# Fitting a minibinder to an acidic face of ribosomal protein uS8

How can a binder grip a surface that mixes negative charges, aromatic rings and an exposed strand edge? Carboxylates are costly to bury without partners, rings favor nonpolar company, and backbone hydrogen bonds demand close alignment. This site on small ribosomal subunit protein uS8 from Halobacterium salinarum posed all three problems for an 81-residue minibinder.

Target sequence: MTANDPLSDALSGIDNAESVGHLTHTVAPASNMVGSVLEVFYDRGYIDGFEFVDNGKAGRFEVELKGAINECGPVNPRYSVGADGFEQWEKRYLPARDYGSLVVTTSHGIMSHYEAREAGIGGQVIAYVY

Starting binder: SEFEEELGLEYKEYLDFVERFFKRVKEKAERGEKLTKEELIRLENRAREMPKVRVIDKDGNDITTGRFLSEEELKEILELQ

Folding the sequences together gives this model.
């Protein structure tokens, strides 16, 4: 059991579930960081949605997959990046210009690098998806 | 920032926090109390960001409706300000 990295565990599970063609995937425990990343995945068109299910403990997510994810994963370490510094991380993690998304923690919330760049704010890159 | 601190929460705790915030804001508006500048900014941001997740309670019921503000509710609250 990998302790202390629910985001990495969640993304590995989603990546694997997509690769084998599952229609849903369950993530537990449901952390706010994982939930916020799922919201970005939804907004960028990579999943059909997700549910939070109260299970009397920390809860779980039920993720609705649609086969749109070729690969997703965490970014470690989580380097700080200015609003004009995303290009090198796009080149490192994404297969082409303007293809795929980086997920960024900012002082205003978790969002894609597209939204962070537009808002003129930087943050830490924590995940990628394409 | 407040968002960075919230990332350390379980999602259930985060949802409970957001629901209590919306309830407090609705109650203040119903009493004719002005919202603070911070409350107004947070309200606008949360209302635009929320309804991406369905919430299922322990009994299997979808309780998403009513936990988050609708655009109509947001407009009504802001008009009272």
């Amino acid at each position: 059991m990998t302790a202390n990295d629910p985001l990495s565990d969640a993304l590995s599970g989603i990546d694997n579930a997509e690769s084998v063609g599952h229609l849903t995937h369950t993530v537990a425990p449901a952390s706010n960081m994982v939930g916020s990343v799922l919201e970005v995945f939804y907004d960028r068109g990579y999943i059909d949605g997700f549910e939070f299910v109260d299970n009397g403990k920390a809860g779980r997510f039920e993720v609705e997959l649609k086969g749109a994810i070729n690969e997703c994963g965490p970014v470690n370490p989580r380097y700080s990046v200015g609003a004009d510094g995303f290009e090198q991380w796009e080149k490192r993690y994404l297969p082409a210009r303007d293809y795929g998304s980086l997920v960024v923690t900012t002082s205003h919330g978790i969002m894609s690098h597209y939204e962070a760049r537009e808002a003129g704010i930087g943050g830490q890159v924590i995940a990628y998806v394409y | 920032s407040e968002f960075e601190e919230e990332l350390g929460l379980e999602y259930k705790e985060y949802l409970d926090f957001v629901e209590r915030f919306f309830k407090r804001v609705k109650e203040k508006a119903e009493r004719g109390e002005k919202l603070t500048k911070e409350e107004l900014i947070r309200l606008e941001n949360r209302a635009r960001e929320m309804p991406k997740v369905r919430v299922i309670d322990k009994d299997g019921n979808d309780i998403t409706t009513g936990r988050f503000l609708s655009e109509e509710e947001l407009k009504e609250i802001l008009e009272l300000q």

All structures and effects on binding were computational predictions, not measurements. Each candidate made one change to the binder and was compared with the baseline, the best design up to that point.

## 1. K52R

The model suggested that K52R left affinity about where it was. In the binder's third helix, K52 had rested against target E39, Y42 and D43, forming a salt bridge with D43. Arginine preserved the charge but kept only the Y42 contact, which implied that the bridge contributed little. The starting design remained the baseline.

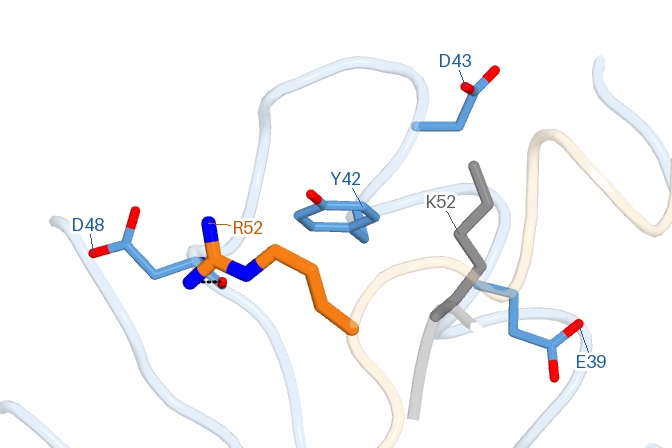
K52R, with the old side chain in gray, the new one in orange and target E39, Y42, D43 and D48 in blue. Each close-up shows one of several predicted models, with close polar atoms joined by dashes; some don't hold up in repeat predictions, and the text doesn't count them.

## 2. E6T

E6T was flagged for a predicted affinity gain. In the first helix, E6 had hydrogen-bonded to target N32 through its backbone. Threonine kept that bond and added another to N32, plausibly because its short side chain holds a hydroxyl close to the main chain. Elsewhere, binder E38 and I41 gained contact with target H108. E6T was carried forward.

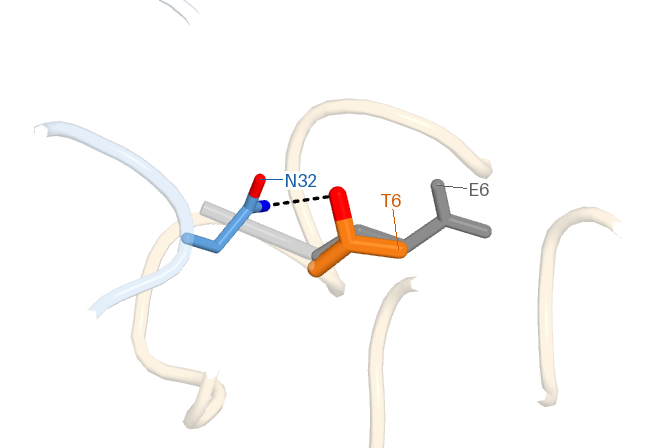
E6T beside target N32.

## 3. R54D

With R54D, predicted affinity fell sharply. R54, in the binder's strand, had paired its backbone with target F50 and F52 and formed a salt bridge with E51. The variant could not be placed reliably on the target. Aspartate probably repelled E51, and its poor fit to strand geometry may also have disturbed the pairing. R54 stayed.

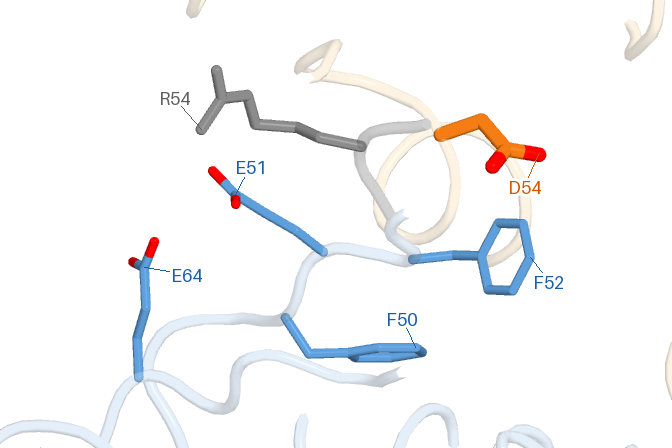
R54D laid onto the baseline pose, with target F50, E51, F52 and E64.

## 4. Y11R

Modelling put affinity far lower after Y11R. From the second helix, Y11 had nestled among target A30, N32, G35, F50, F52 and F61, hydrogen-bonding to E39 and, backbone to backbone, to A30. No dependable binding arrangement emerged with arginine. Although its charge might suit E39, its flexible chain probably could not replace a ring among these aromatic neighbors. The change was dropped.

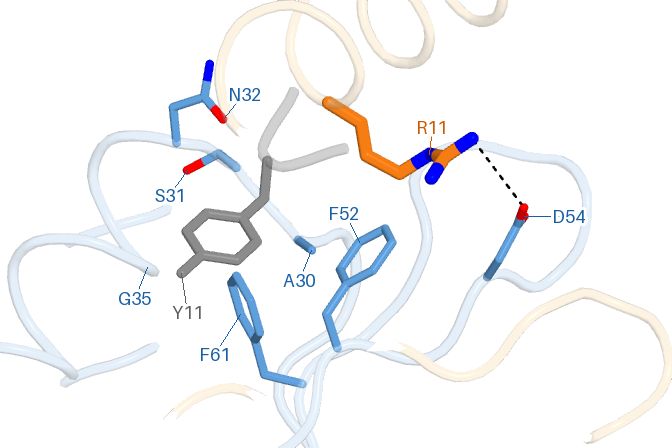
Y11R among target A30, N32, G35, F52 and F61.

## 5. Y14L

Y14L drew a flag for a predicted loss of affinity. Leucine still lay against target N32, as this second-helix tyrosine had. However, binder T6 and L9 each lost a hydrogen bond to N32, and Y11 lost its backbone bond to target A30. Position 14 therefore seemed to influence how its neighbors met the target. Y14 was retained.

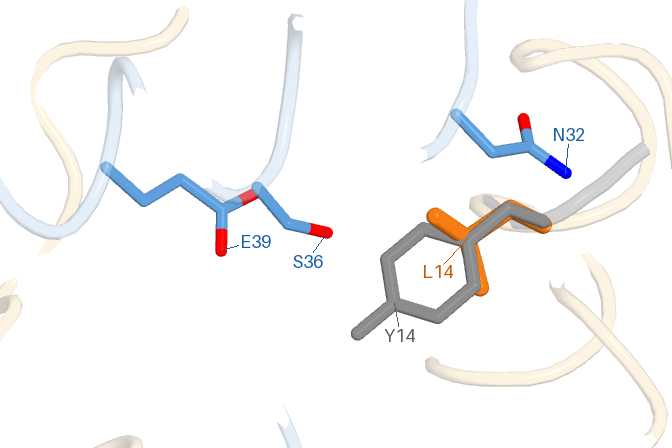
Y14L near target N32, S36 and E39.

## 6. K52G

Where K52G was made, computed affinity climbed. In this baseline, lysine had only leaned on target Y42. Glycine gave up that contact and formed a backbone hydrogen bond with target F50, next to the existing strand pairing. With no side chain, glycine can approach closely and adopt unusual backbone angles, either of which could explain the new bond. K52G joined E6T in the baseline.

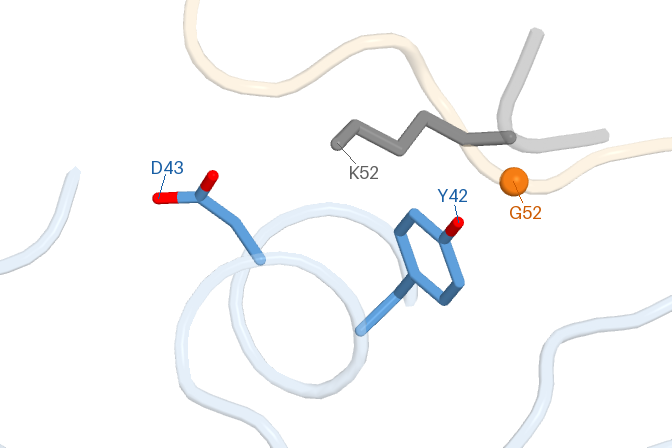
K52G beside target Y42 and D43.

## 7. D57R

The model indicated much weaker affinity with D57R. The binder's loop residue D57 had only grazed target D54, yet arginine left the complex without a trustworthy structure. The contacts did not explain this, since a positive charge near an acid would ordinarily look attractive. Aspartate may have supported the binder's own loop, and it was kept.

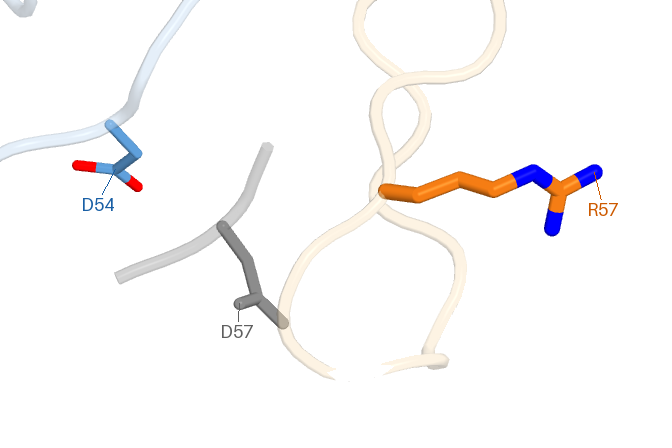
D57R superimposed on the baseline pose, near target D54.

## 8. R46Q

The prediction flagged R46Q for a large affinity loss. R46, in the third helix, had formed a salt bridge with target E39, and with glutamine the binder's placement became uncertain. Glutamine can donate hydrogen bonds but is shorter and neutral, so charge or reach appeared to matter here. The baseline was unchanged.

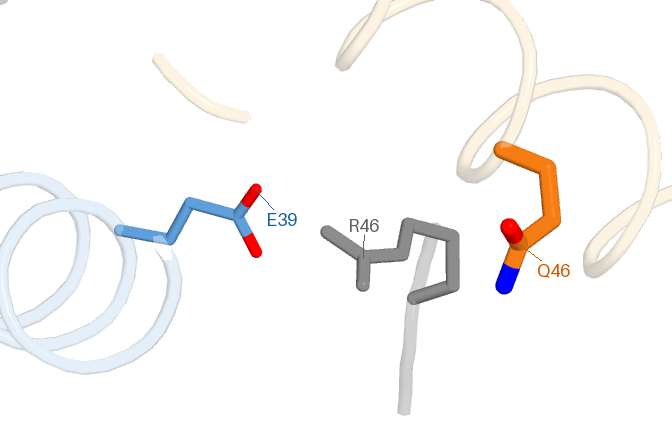
R46Q overlaid on the baseline pose, with target E39.

## 9. Y14F

With Y14F, expected affinity dropped steeply. Tyrosine had rested on target N32, whereas phenylalanine yielded no convincing bound arrangement. These residues differ only by a hydroxyl, so the result pointed to that group, as the leucine result also could. No hydrogen bond from Y14 to the target had been identified, however, leaving the mechanism unclear. Tyrosine stayed.

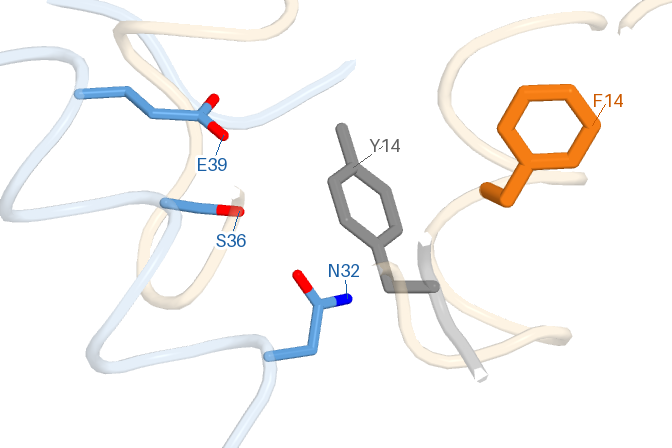
Y14F laid onto the baseline pose, near target N32, S36 and E39.

## 10. V53E

The model suggested that V53E left affinity far below the baseline's. The binder's V53 had sat against target F50, E51 and F52 along the paired strands, and the glutamate variant had no reliable placement. Valine is nonpolar and favors strands, whereas glutamate probably brought an unwelcome charge beside aromatic rings and another acid. V53E was discarded.

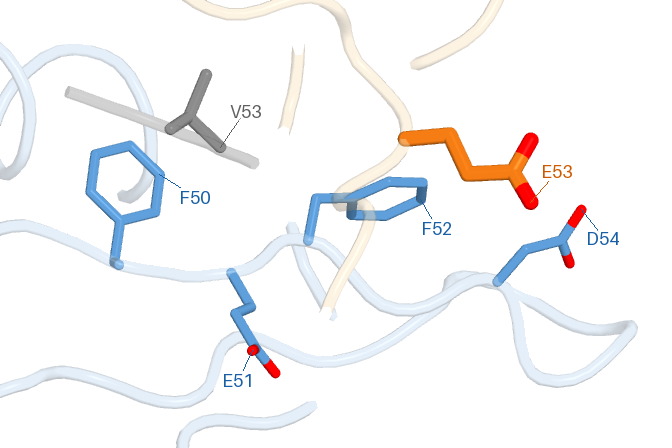
V53E superimposed on the baseline pose, with target F50, E51, F52 and D54.

## 11. Y11H

Y11H was flagged for a severe loss of predicted affinity. Tyrosine had contacted target F50, F52 and F61 while bonding to E39, but histidine gave no credible complex. Its ring is smaller and more polar. Together with Y11R, this suggested that the site needed tyrosine's combination of broad aromatic surface and far-reaching hydroxyl. Y11 remained.

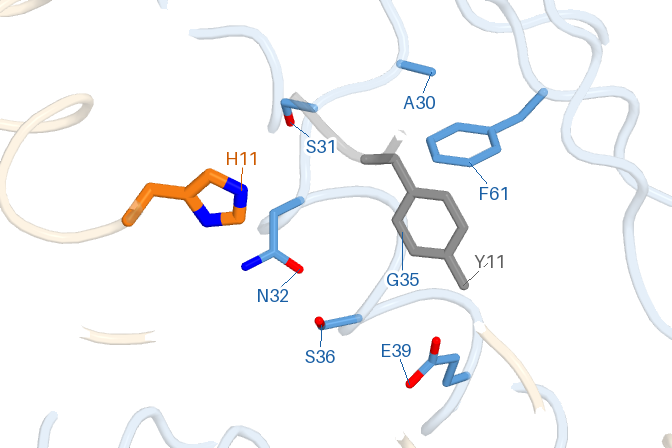
Y11H overlaid on the baseline pose, among target A30, N32, G35, E39 and F61.

## 12. P51R

Once P51R was made, modelled affinity rose. In the third helix, proline had pressed against target E39, while arginine merely brushed Y42. The new interactions lay elsewhere: binder R42 and R46 hydrogen-bonded to the backbones of target S107 and I110, respectively, and binder R48 formed a salt bridge with target D43. Removing proline's backbone constraint may have let the helix settle differently, and added positive charge may also have helped. P51R entered the baseline.

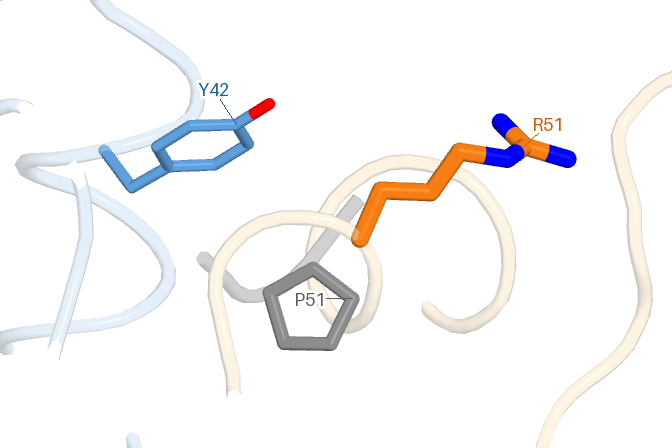
P51R near target Y42, with the previous binder laid onto the new pose.

## 13. E49S

According to the model, E49S left affinity essentially unchanged. E49, in the third helix, had touched target E39 and D43 despite sharing their charge. Serine removed that apparent conflict and kept the E39 contact. Binder I41 and N45 gained contacts, but Y11 lost its backbone bond to target A30, so the effects may have offset each other. E49S was not adopted.

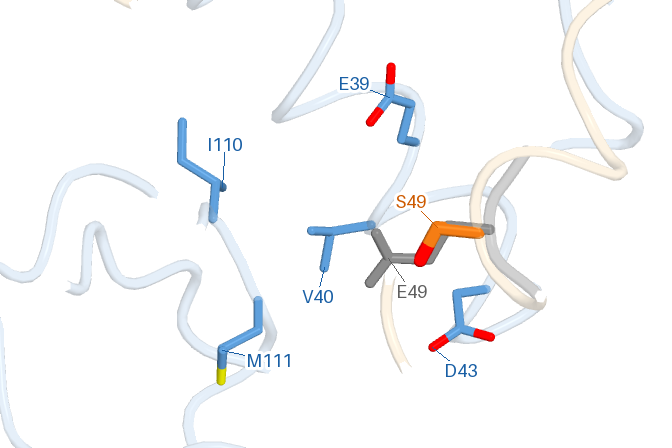
E49S with target E39, V40, D43, I110 and M111.

## 14. K58H

K58H was flagged as probably neutral for computed affinity. The loop lysine had lain against target D54 and G56, while histidine only skimmed those residues and N55. Loosening this contact at little apparent cost suggested a minor role for the side chain. The baseline kept K58.

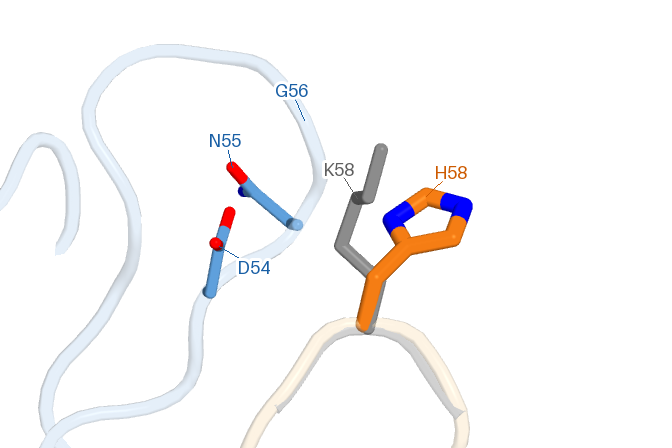
K58H beside target D54, N55 and G56.

## 15. G52I

With G52I, predicted affinity plunged. Isoleucine touched target Y42 but lost glycine's backbone bond to F50. Binder R42 also lost its hold on target S107 and H108, and binder R48 its packing on D43. Like lysine and arginine, isoleucine lacked the F50 bond, and its branching near the backbone may have imposed further strain. G52 stayed.

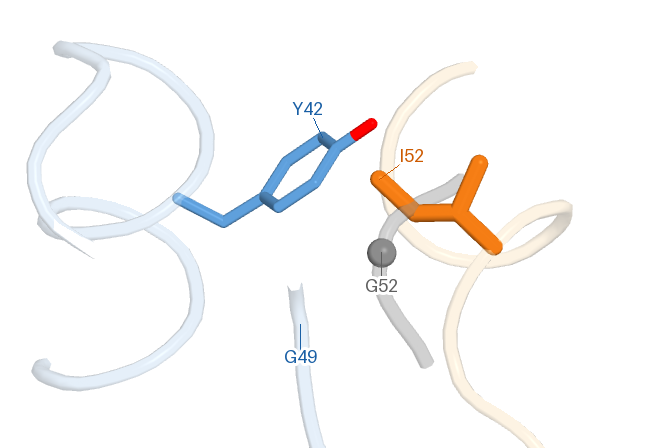
G52I near target Y42 and G49.

## 16. Y14S

The model suggested that Y14S left affinity roughly level. Serine scarcely reached target N32, binder T6 lost a hydrogen bond to that residue, and binder S1 and E4 lost interactions with target S107. The contacts did not account for this tolerance. Serine does share a hydroxyl with tyrosine, unlike leucine and phenylalanine, so polarity may have mattered more than bulk. Y14S was not carried forward.

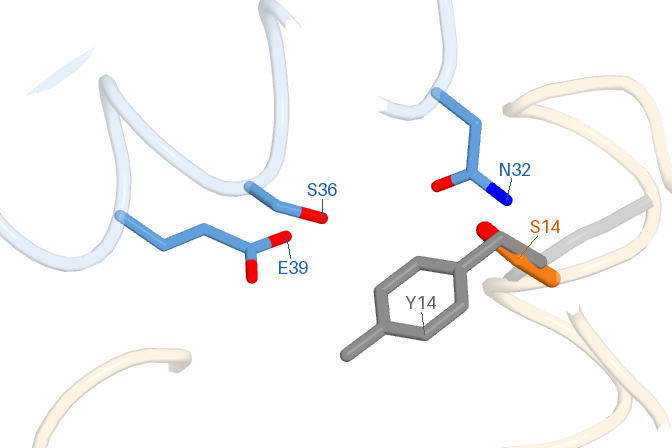
Y14S with target N32, S36 and E39.

## 17. F3H

The flag on F3H was for little change in predicted affinity. In the first helix, phenylalanine had rested on target H108 and G109. Histidine lay against G109 and I110 and hydrogen-bonded to target T105, while binder E4 and L7 lost contacts and K37 and I41 gained them. This looked like an even trade, and F3 was retained.

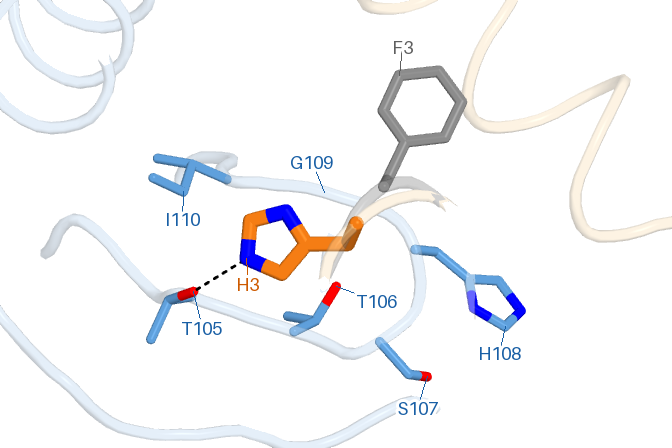
F3H alongside target residues T105 through I110.

## 18. K12L

Where K12L was made, modelled affinity was approximately preserved. K12, in the second helix, had touched target F52 and formed a salt bridge with D54. Leucine kept only the F52 contact, while binder I41 and N45 gained contacts and T6, L7 and L9 lost some. Nonpolar contact with F52, which either side chain can supply, may have sufficed. The baseline stood.

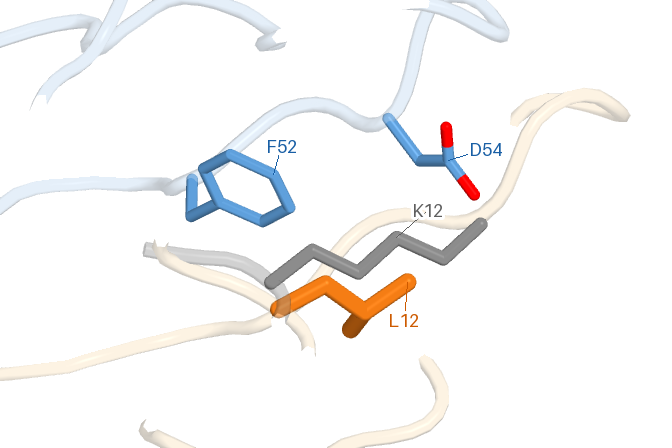
K12L beside target F52 and D54.

## The resulting design and what this target wants

The best design combined E6T, K52G and P51R. It ranked far above the start in predicted binding, and its interface was modelled with confidence.

Final binder: SEFEETLGLEYKEYLDFVERFFKRVKEKAERGEKLTKEELIRLENRAREMRGVRVIDKDGNDITTGRFLSEEELKEILELQ

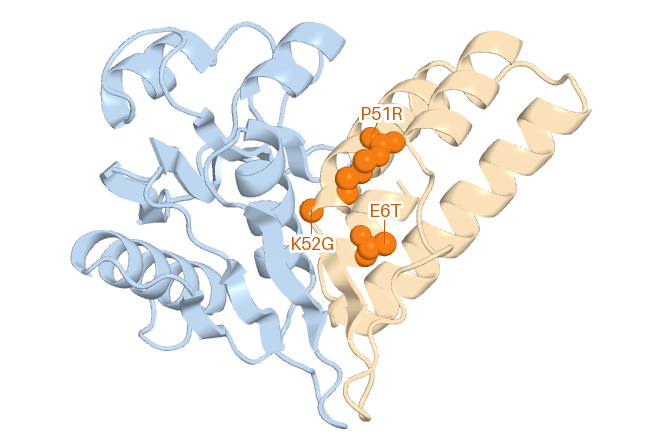
The whole final complex, with the target in pale blue, the binder in pale orange and side chains that differ from the start as orange spheres.

The predictions favored an interface built on an aromatic anchor and a paired strand. Binder Y11 supplied the anchor, lying among target F50, F52 and F61 and bonding to E39. Binder G52, R54 and I56 paired with the target's backbone from F50 to D54. That stretch fared best with glycine at binder position 52, nonpolar valine at 53 and positive arginine at 54, facing target E51 and E64.

Around this core, the predictions favored threonine at binder position 6 and a hydroxyl-bearing residue at 14, both near target N32, along with arginine at 46 and 51. Binder positions 3, 12, 49 and 58 each tolerated the one alternative tried.

The changes to avoid, by these predictions, were acids at binder positions 53 and 54, a bulky branched residue at 52, nonpolar residues at 14, and swaps that sacrificed Y11 or the charge of R46. Positive charge was not favored everywhere on this acidic face: arginine was a poor substitute for both Y11 and D57.